Binder side chains and the surface of antitoxin HipB

A binder for this site on HipB, an antitoxin from Bacillota, has to cover exposed hydrocarbon while accommodating the polar side chains and loop backbone beside it. Burying the first is favorable, but burying the second without hydrogen-bond partners costs energy. All structures and binding effects described here come from prediction, and none has been measured.

The target sequence is: MELSEALKMIRSELGITQEELAKEVHVSFSTVNRWENNKSIPNPIGRVVLLDFFQKRKASSYLIEELKKCK

The starting design, an 84-residue minibinder, is: SDSDDEFIEVIIDALEEMSDDELDRDAAEFEKDRSDEELERLSKIVEKYVRRQRGNEAPRRKVSKRELERLLRFFERIRERKNS

Predicted starting complex, target first:
């Protein structure tokens, strides 16, 4: 699964907007939008922060593992 | 708050897995993903966290001097790029 797809699925599962996700992980809205449209990828720190937030929000184990597999 | 501390501690743990060169490169990318307002807010959160670690209070989690120095280095690199 691509990183952009995993992000969209987790965000949809949690019922939050791109703007809400951006606020929670301390990035701009445009950054989340670029991640979800394959225009950029999160840096290593950004990936750790995303995973931590999604795990704390109890995202499904399946989607968390798919996100971890993404390059 | 507790959530701010947890955010900082996630970063500390991730930085521990990096070399100094990797840390410096990642700071540049971290800055690109954030507005000046967000970076200022994060700077204040970091300052408060470091102050609690160095104070007489018993923090929720005690981190090493090295971990604090690397956290400060990470955010200092961000400020340097912003000024150049």
């Amino acid at each position: 699964m691509e990183l952009s797809e995993a992000l969209k699925m987790i965000r949809s599962e949690l019922g939050i907007t791109q703007e809400e996700l951006a606020k929670e992980v301390h990035v701009s809205f445009s950054t989340v939008n670029r991640w979800e449209n394959n225009k950029s990828i999160p840096n290593p720190i950004g990936r750790v922060v995303l995973l931590d937030f999604f795990q704390k929000r109890k995202a499904s184990s399946y989607l968390i593992e798919e996100l971890k597999k993404c390059k | 708050s507790d959530s701010d501390d947890e955010f900082i501690e996630v970063i500390i743990d991730a930085l521990e897995e990096m070399s100094d060169d990797e840390l410096d490169r990642d700071a540049a990318e971290f800055e690109k993903d954030r507005s000046d307002e967000e970076l200022e807010r994060l700077s204040k959160i970091v300052e408060k966290y470091v102050r609690r670690q160095r104070g007489n209070e018993a923090p929720r989690r005690k981190v090493s001097k090295r971990e604090l120095e690397r956290l400060l280095r990470f955010f200092e690199r961000i400020r340097e790029r912003k000024n150049s």

The target offers a hydrophobic patch of Ile45, Val48 and Val49, with loops carrying Asn43 and His26, Val27 and Ser28 nearby. The binder lays its first helix over the patch and brings its second helix and the following loop against the target's loops. Every substitution below is in the binder, and each variant is built on and compared with the current lead, initially the starting design.

Changing phenylalanine 7 to glutamate is expected to reduce affinity. Phe7, in the first helix, rests against the target's His26 and Val49, whereas the variant cannot be placed with confidence. A carboxylate is probably a poor substitute for a ring that covers a valine.

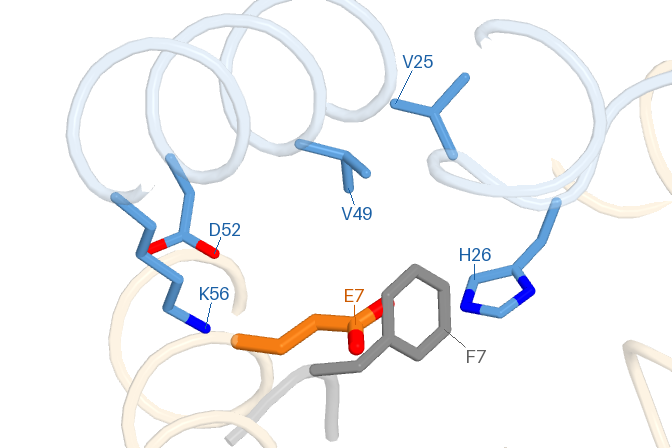
Phenylalanine 7 to glutamate near the target's His26 and Val49, with the old side chain gray, the new one orange and target residues blue. Each close-up shows one of several predicted models, with close polar atoms joined by dashes; the description keeps to bonds found in a majority of the models.

With isoleucine 11 to leucine and leucine 15 to valine together, the design comes out behind in the prediction. Both original first-helix residues touch the target's Ile45, and no reliable binding arrangement emerges without them. Side-chain shape may matter here as well as hydrophobicity, though either substitution could be responsible.

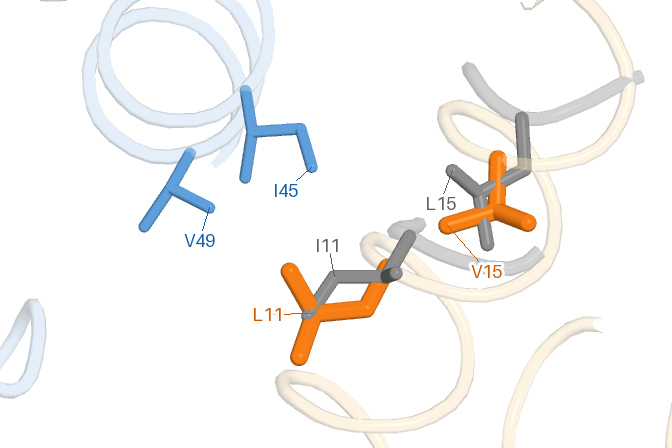
Isoleucine 11 to leucine and leucine 15 to valine, with the target's Ile45 and Val49.

Pairing aspartate 26 to serine with aspartate 33 to leucine lowers predicted affinity. In the second helix, Asp26 hydrogen-bonds to the target's Asn43 and lies against Pro44 and Ile45, while Asp33 makes backbone-mediated hydrogen bonds with the target's Ser28 and Thr31. The variant's position is uncertain, perhaps because one or both polar anchors are disturbed.

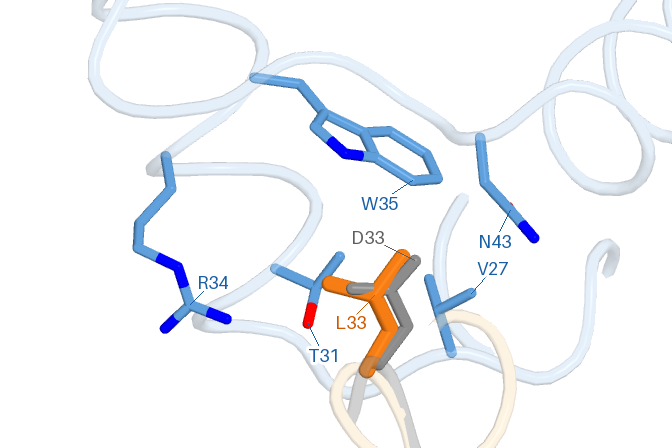
Aspartate 33 to leucine, overlaid on the earlier design's pose, near the target's Val27, Thr31 and Asn43.

Changing phenylalanine 7 to tyrosine is expected to enhance affinity, and this variant becomes the current lead. The ring still meets the target's His26 and Val49. Tyrosine keeps the aromatic surface and adds a hydroxyl that may suit the polar edge of the patch, although no new contact explains the gain.

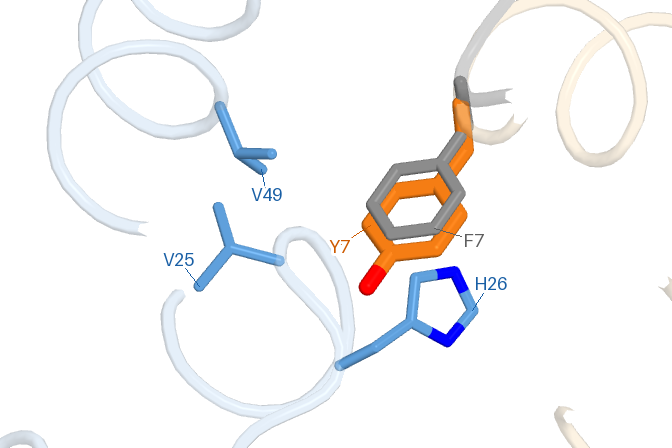
Phenylalanine 7 to tyrosine beside the target's Val25, His26 and Val49.

On changing valine 10 to leucine, the modelled interface deteriorates. Leucine touches the same target residues, Val48, Val49 and Asp52, but binder Ala14 loses Val48, Leu15 loses Ile45, and Asp26 loses its backbone hydrogen bond to Asn43. The longer side chain seems to prop the first helix away from the patch.

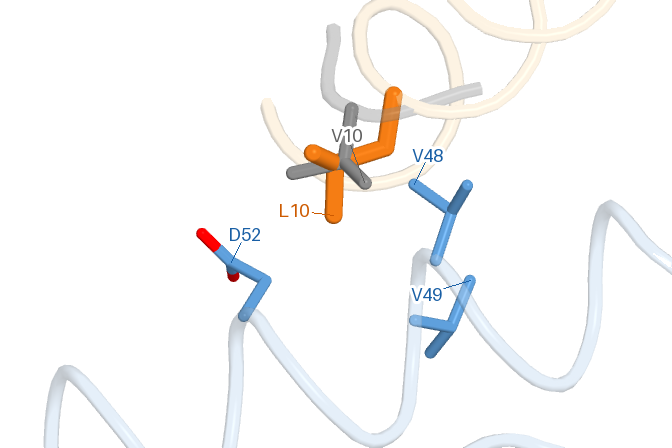
Valine 10 to leucine against the target's Val48, Val49 and Asp52.

Combining tyrosine 7 to glycine with methionine 18 to glutamine makes predicted affinity fall sharply, and no dependable pose is found. Glycine removes the ring from the target's His26 and Val49 and tends to weaken helices, while glutamine puts an amide where loop residue Met18 covered the target's Ile45. Either could account for the loss.

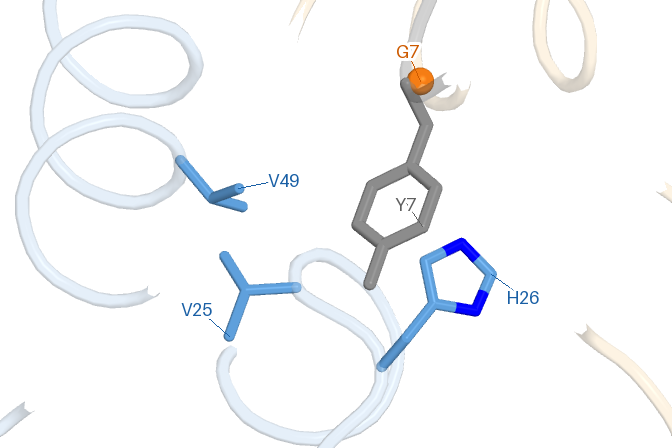
Tyrosine 7 to glycine, overlaid on the earlier design's pose, with the target's Val25, His26 and Val49.

Changing leucine 42 to glutamine leaves predicted affinity about the same, and the lead is kept. Leu42, in the third helix, leans on the target's His26, which glutamine only grazes. This contact appears to contribute little.

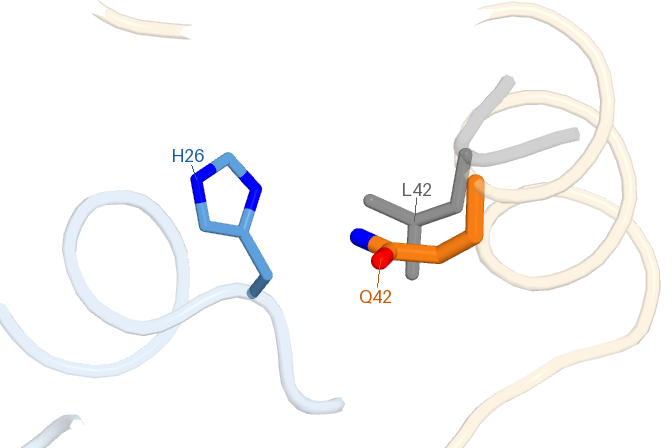
Leucine 42 to glutamine beside the target's His26.

With arginine 34 to leucine, the modelled interface improves greatly, making this the current lead. The arginine, in the loop after the second helix, hydrogen-bonded to the target's His26 backbone and lay against His26 and Val27. Leucine hardly reaches either, but binder Tyr7 gains a hydrogen bond to the target's Val25 backbone, and Phe30 now meets Val27 and Asn43. Removing a long, charged side chain apparently lets the binder's aromatic residues settle closer.

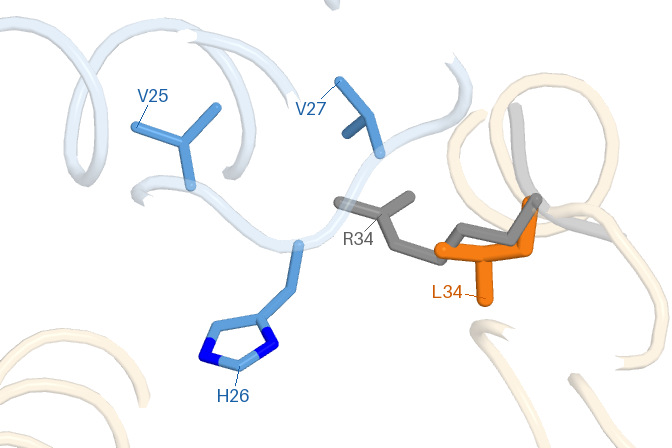
Arginine 34 to leucine near the target's Val25, His26 and Val27.

A variant carrying glutamate 38 to aspartate and arginine 52 to lysine, both in the third helix, comes out ahead in the prediction and takes over as lead. Glu38 touched the target's His26 and Val27. The shorter aspartate keeps Val27 and hydrogen-bonds to the Ser28 backbone, while binder Leu34 now sits against Val27. Position 52 has no lasting target contact either way, so Asp38 is the likelier contributor, but it is not tested alone.

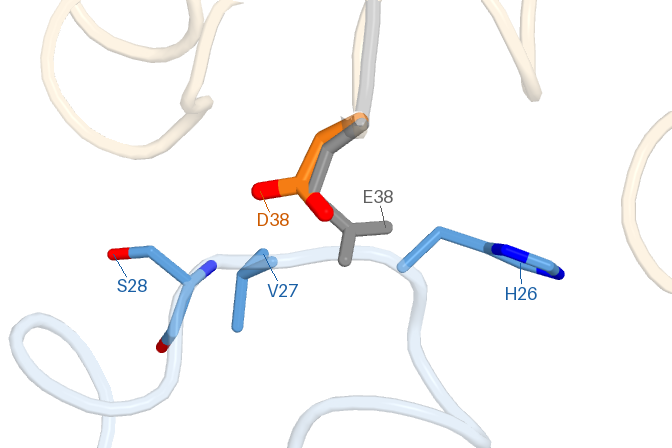
Glutamate 38 to aspartate beside the target's His26, Val27 and Ser28.

Predicted affinity falls on changing aspartate 4 to glutamate. Asp4, early in the first helix, only brushes the target's His26, and glutamate makes no consistent contact. So small a contact change does not readily explain the result.

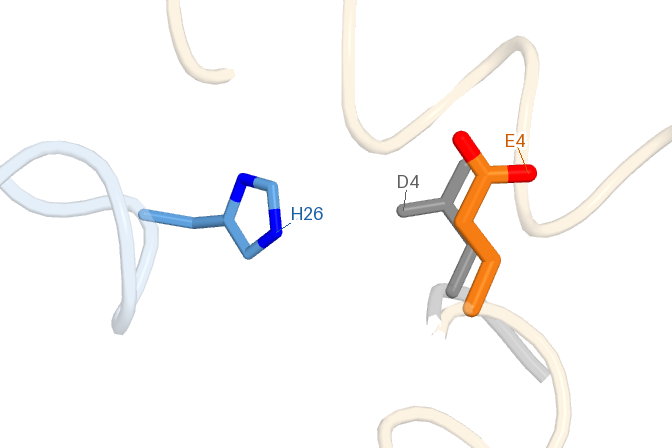
Aspartate 4 to glutamate near the target's His26.

When aspartate 4 to glutamate is joined by glutamate 29 to serine, the variant comes out far behind in the prediction. Glu4 again stays clear of the target. In the second helix, Glu29 lay against the target's Asn43, which serine scarcely reaches. Binder Ile11 also loses Val49, and Asp33 and Leu34 lose Val27. Since the setback exceeds that of Glu4 alone, the serine probably adds to it.

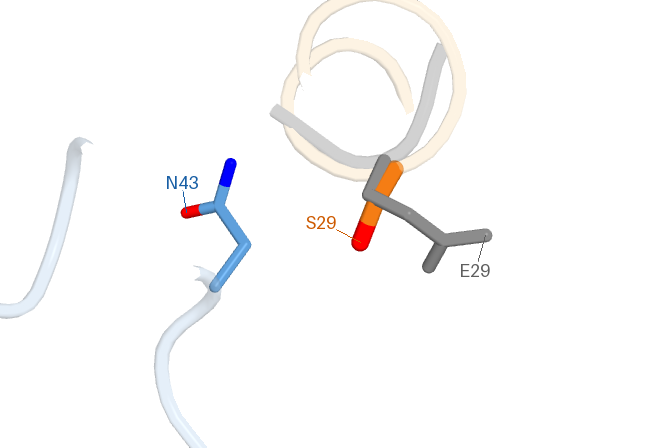
Glutamate 29 to serine beside the target's Asn43.

Glutamate 17 to leucine, combined with glutamate 29 to serine, is expected to reduce affinity substantially. Position 17, in the first helix, has no stable target contact before or after, and here Ser29 does still touch the target's Asn43, so contacts leave the loss unexplained. Serine's lower helix propensity, or the loss of charge at 29, could underlie both results, but this substitution is never made alone.

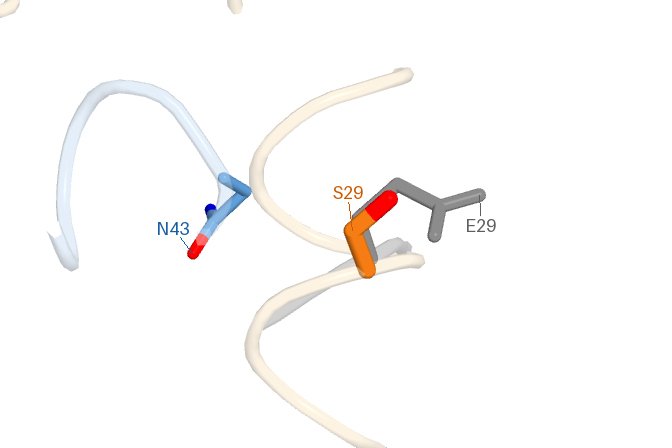
Glutamate 29 to serine with the target's Asn43, in the variant that also carries Leu17.

Changing serine 35 to proline makes the modelled interface deteriorate markedly. Both residues merely skim the target's Ser28, but the binder shifts: Glu29 and Phe30 lose the target's Asn43, and Asp33 loses Val27. Proline's constrained backbone probably reshapes the loop and displaces the adjoining second helix.

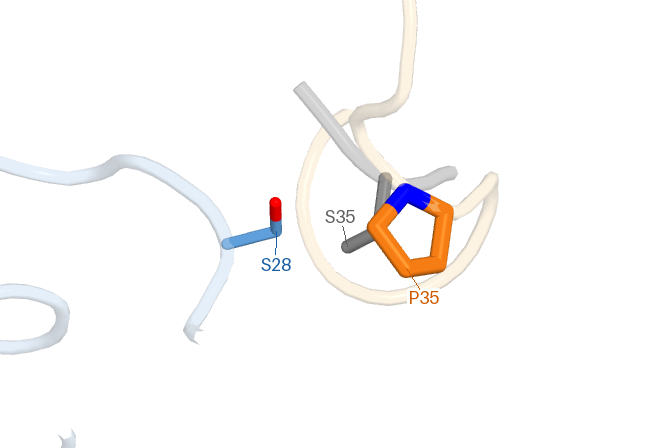
Serine 35 to proline near the target's Ser28.

With arginine 41 to asparagine, predicted affinity falls. Arg41 reaches from the third helix to lie against the target's His26 and hydrogen-bond with it. Asparagine appears too short to do either, and a new contact between binder Asp38 and His26 does not seem to compensate.

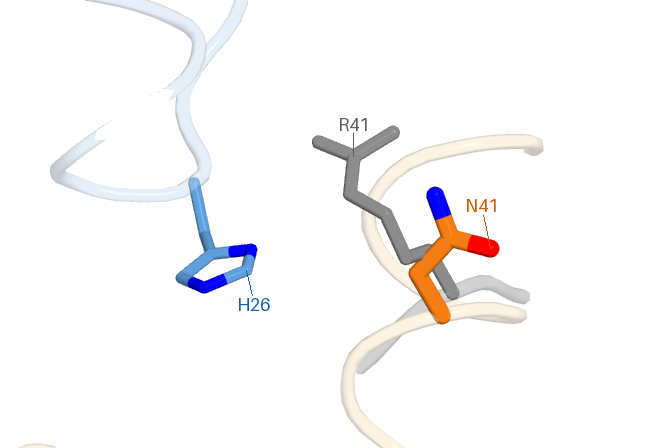
Arginine 41 to asparagine near the target's His26.

Changing arginine 60 to threonine makes little difference in the prediction, and the lead stands. Neither side chain engages the target from this loop. Binder Val10 loses its contact with the target's Val49, without evident cost.

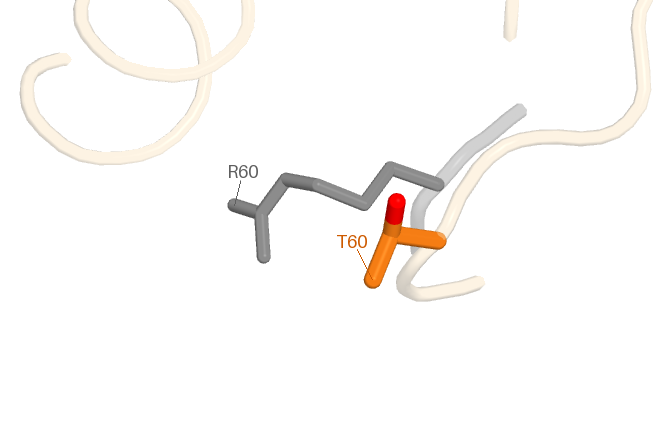
Arginine 60 to threonine, with no target residue close enough to draw.

Predicted affinity drops steeply with alanine 27 to glycine. Ala27 has no persistent target contact, yet the variant yields no trustworthy pose. Glycine may destabilize the second helix, which presents binder Asp26, Glu29 and Phe30 to the target.

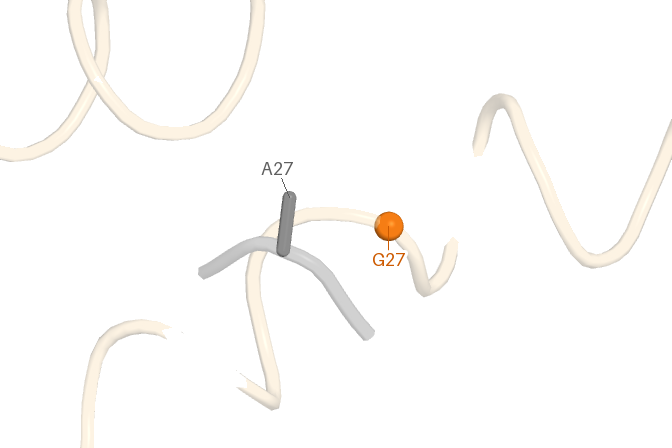
Alanine 27 to glycine, with no target residue within drawing distance.

Changing isoleucine 12 to valine puts the design behind in the prediction. Neither residue maintains a target contact, so the interface offers no explanation. The missing carbon might loosen the binder's own packing around the first helix.

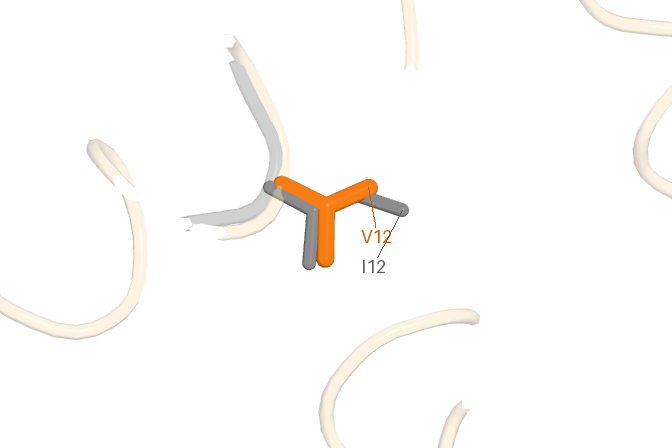
Isoleucine 12 to valine, with no target residue near enough to show.

The best design overall carries Tyr7, Leu34, Asp38 and Lys52. It comes out far ahead of the starting design in the prediction, and its interface is modelled with confidence.

Its sequence is: SDSDDEYIEVIIDALEEMSDDELDRDAAEFEKDLSDEDLERLSKIVEKYVRKQRGNEAPRRKVSKRELERLLRFFERIRERKNS

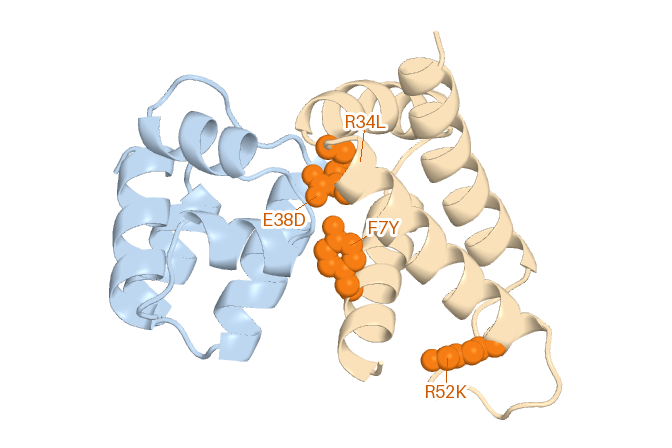
The final complex, with the target pale blue, the binder pale orange and the side chains that differ from the start as orange spheres.

The predictions favor closely fitted hydrophobic cover for the target's Ile45, Val48 and Val49, supplied by binder Val10, Ile11, Ala14, Leu15, Met18, Phe30 and Phe74, with valine preferred to leucine at 10. Binder position 7 does best with tyrosine, which covers Val49 and can hydrogen-bond to the Val25 backbone. Near the target's Val27, leucine at binder position 34 is strongly preferred to arginine.

Around this core, the favored design places polar groups within reach of partners: binder Asp26 and Glu29 at the target's Asn43, Asp33 at Ser28 and Thr31, Asp38 at the Ser28 backbone, Arg41 at His26, and Glu6 in a salt bridge with Lys56. The evidence for the residues at 26, 29, 33 and 38 comes only from paired substitutions, and Glu6 is untested. Binder positions 42 and 60 tolerate the changes tried. The predictions argue against glutamate at 4 or 7, a short side chain at 41, and changes that may unsettle the binder's own structure, namely glycine at 27, proline at 35 and valine at 12.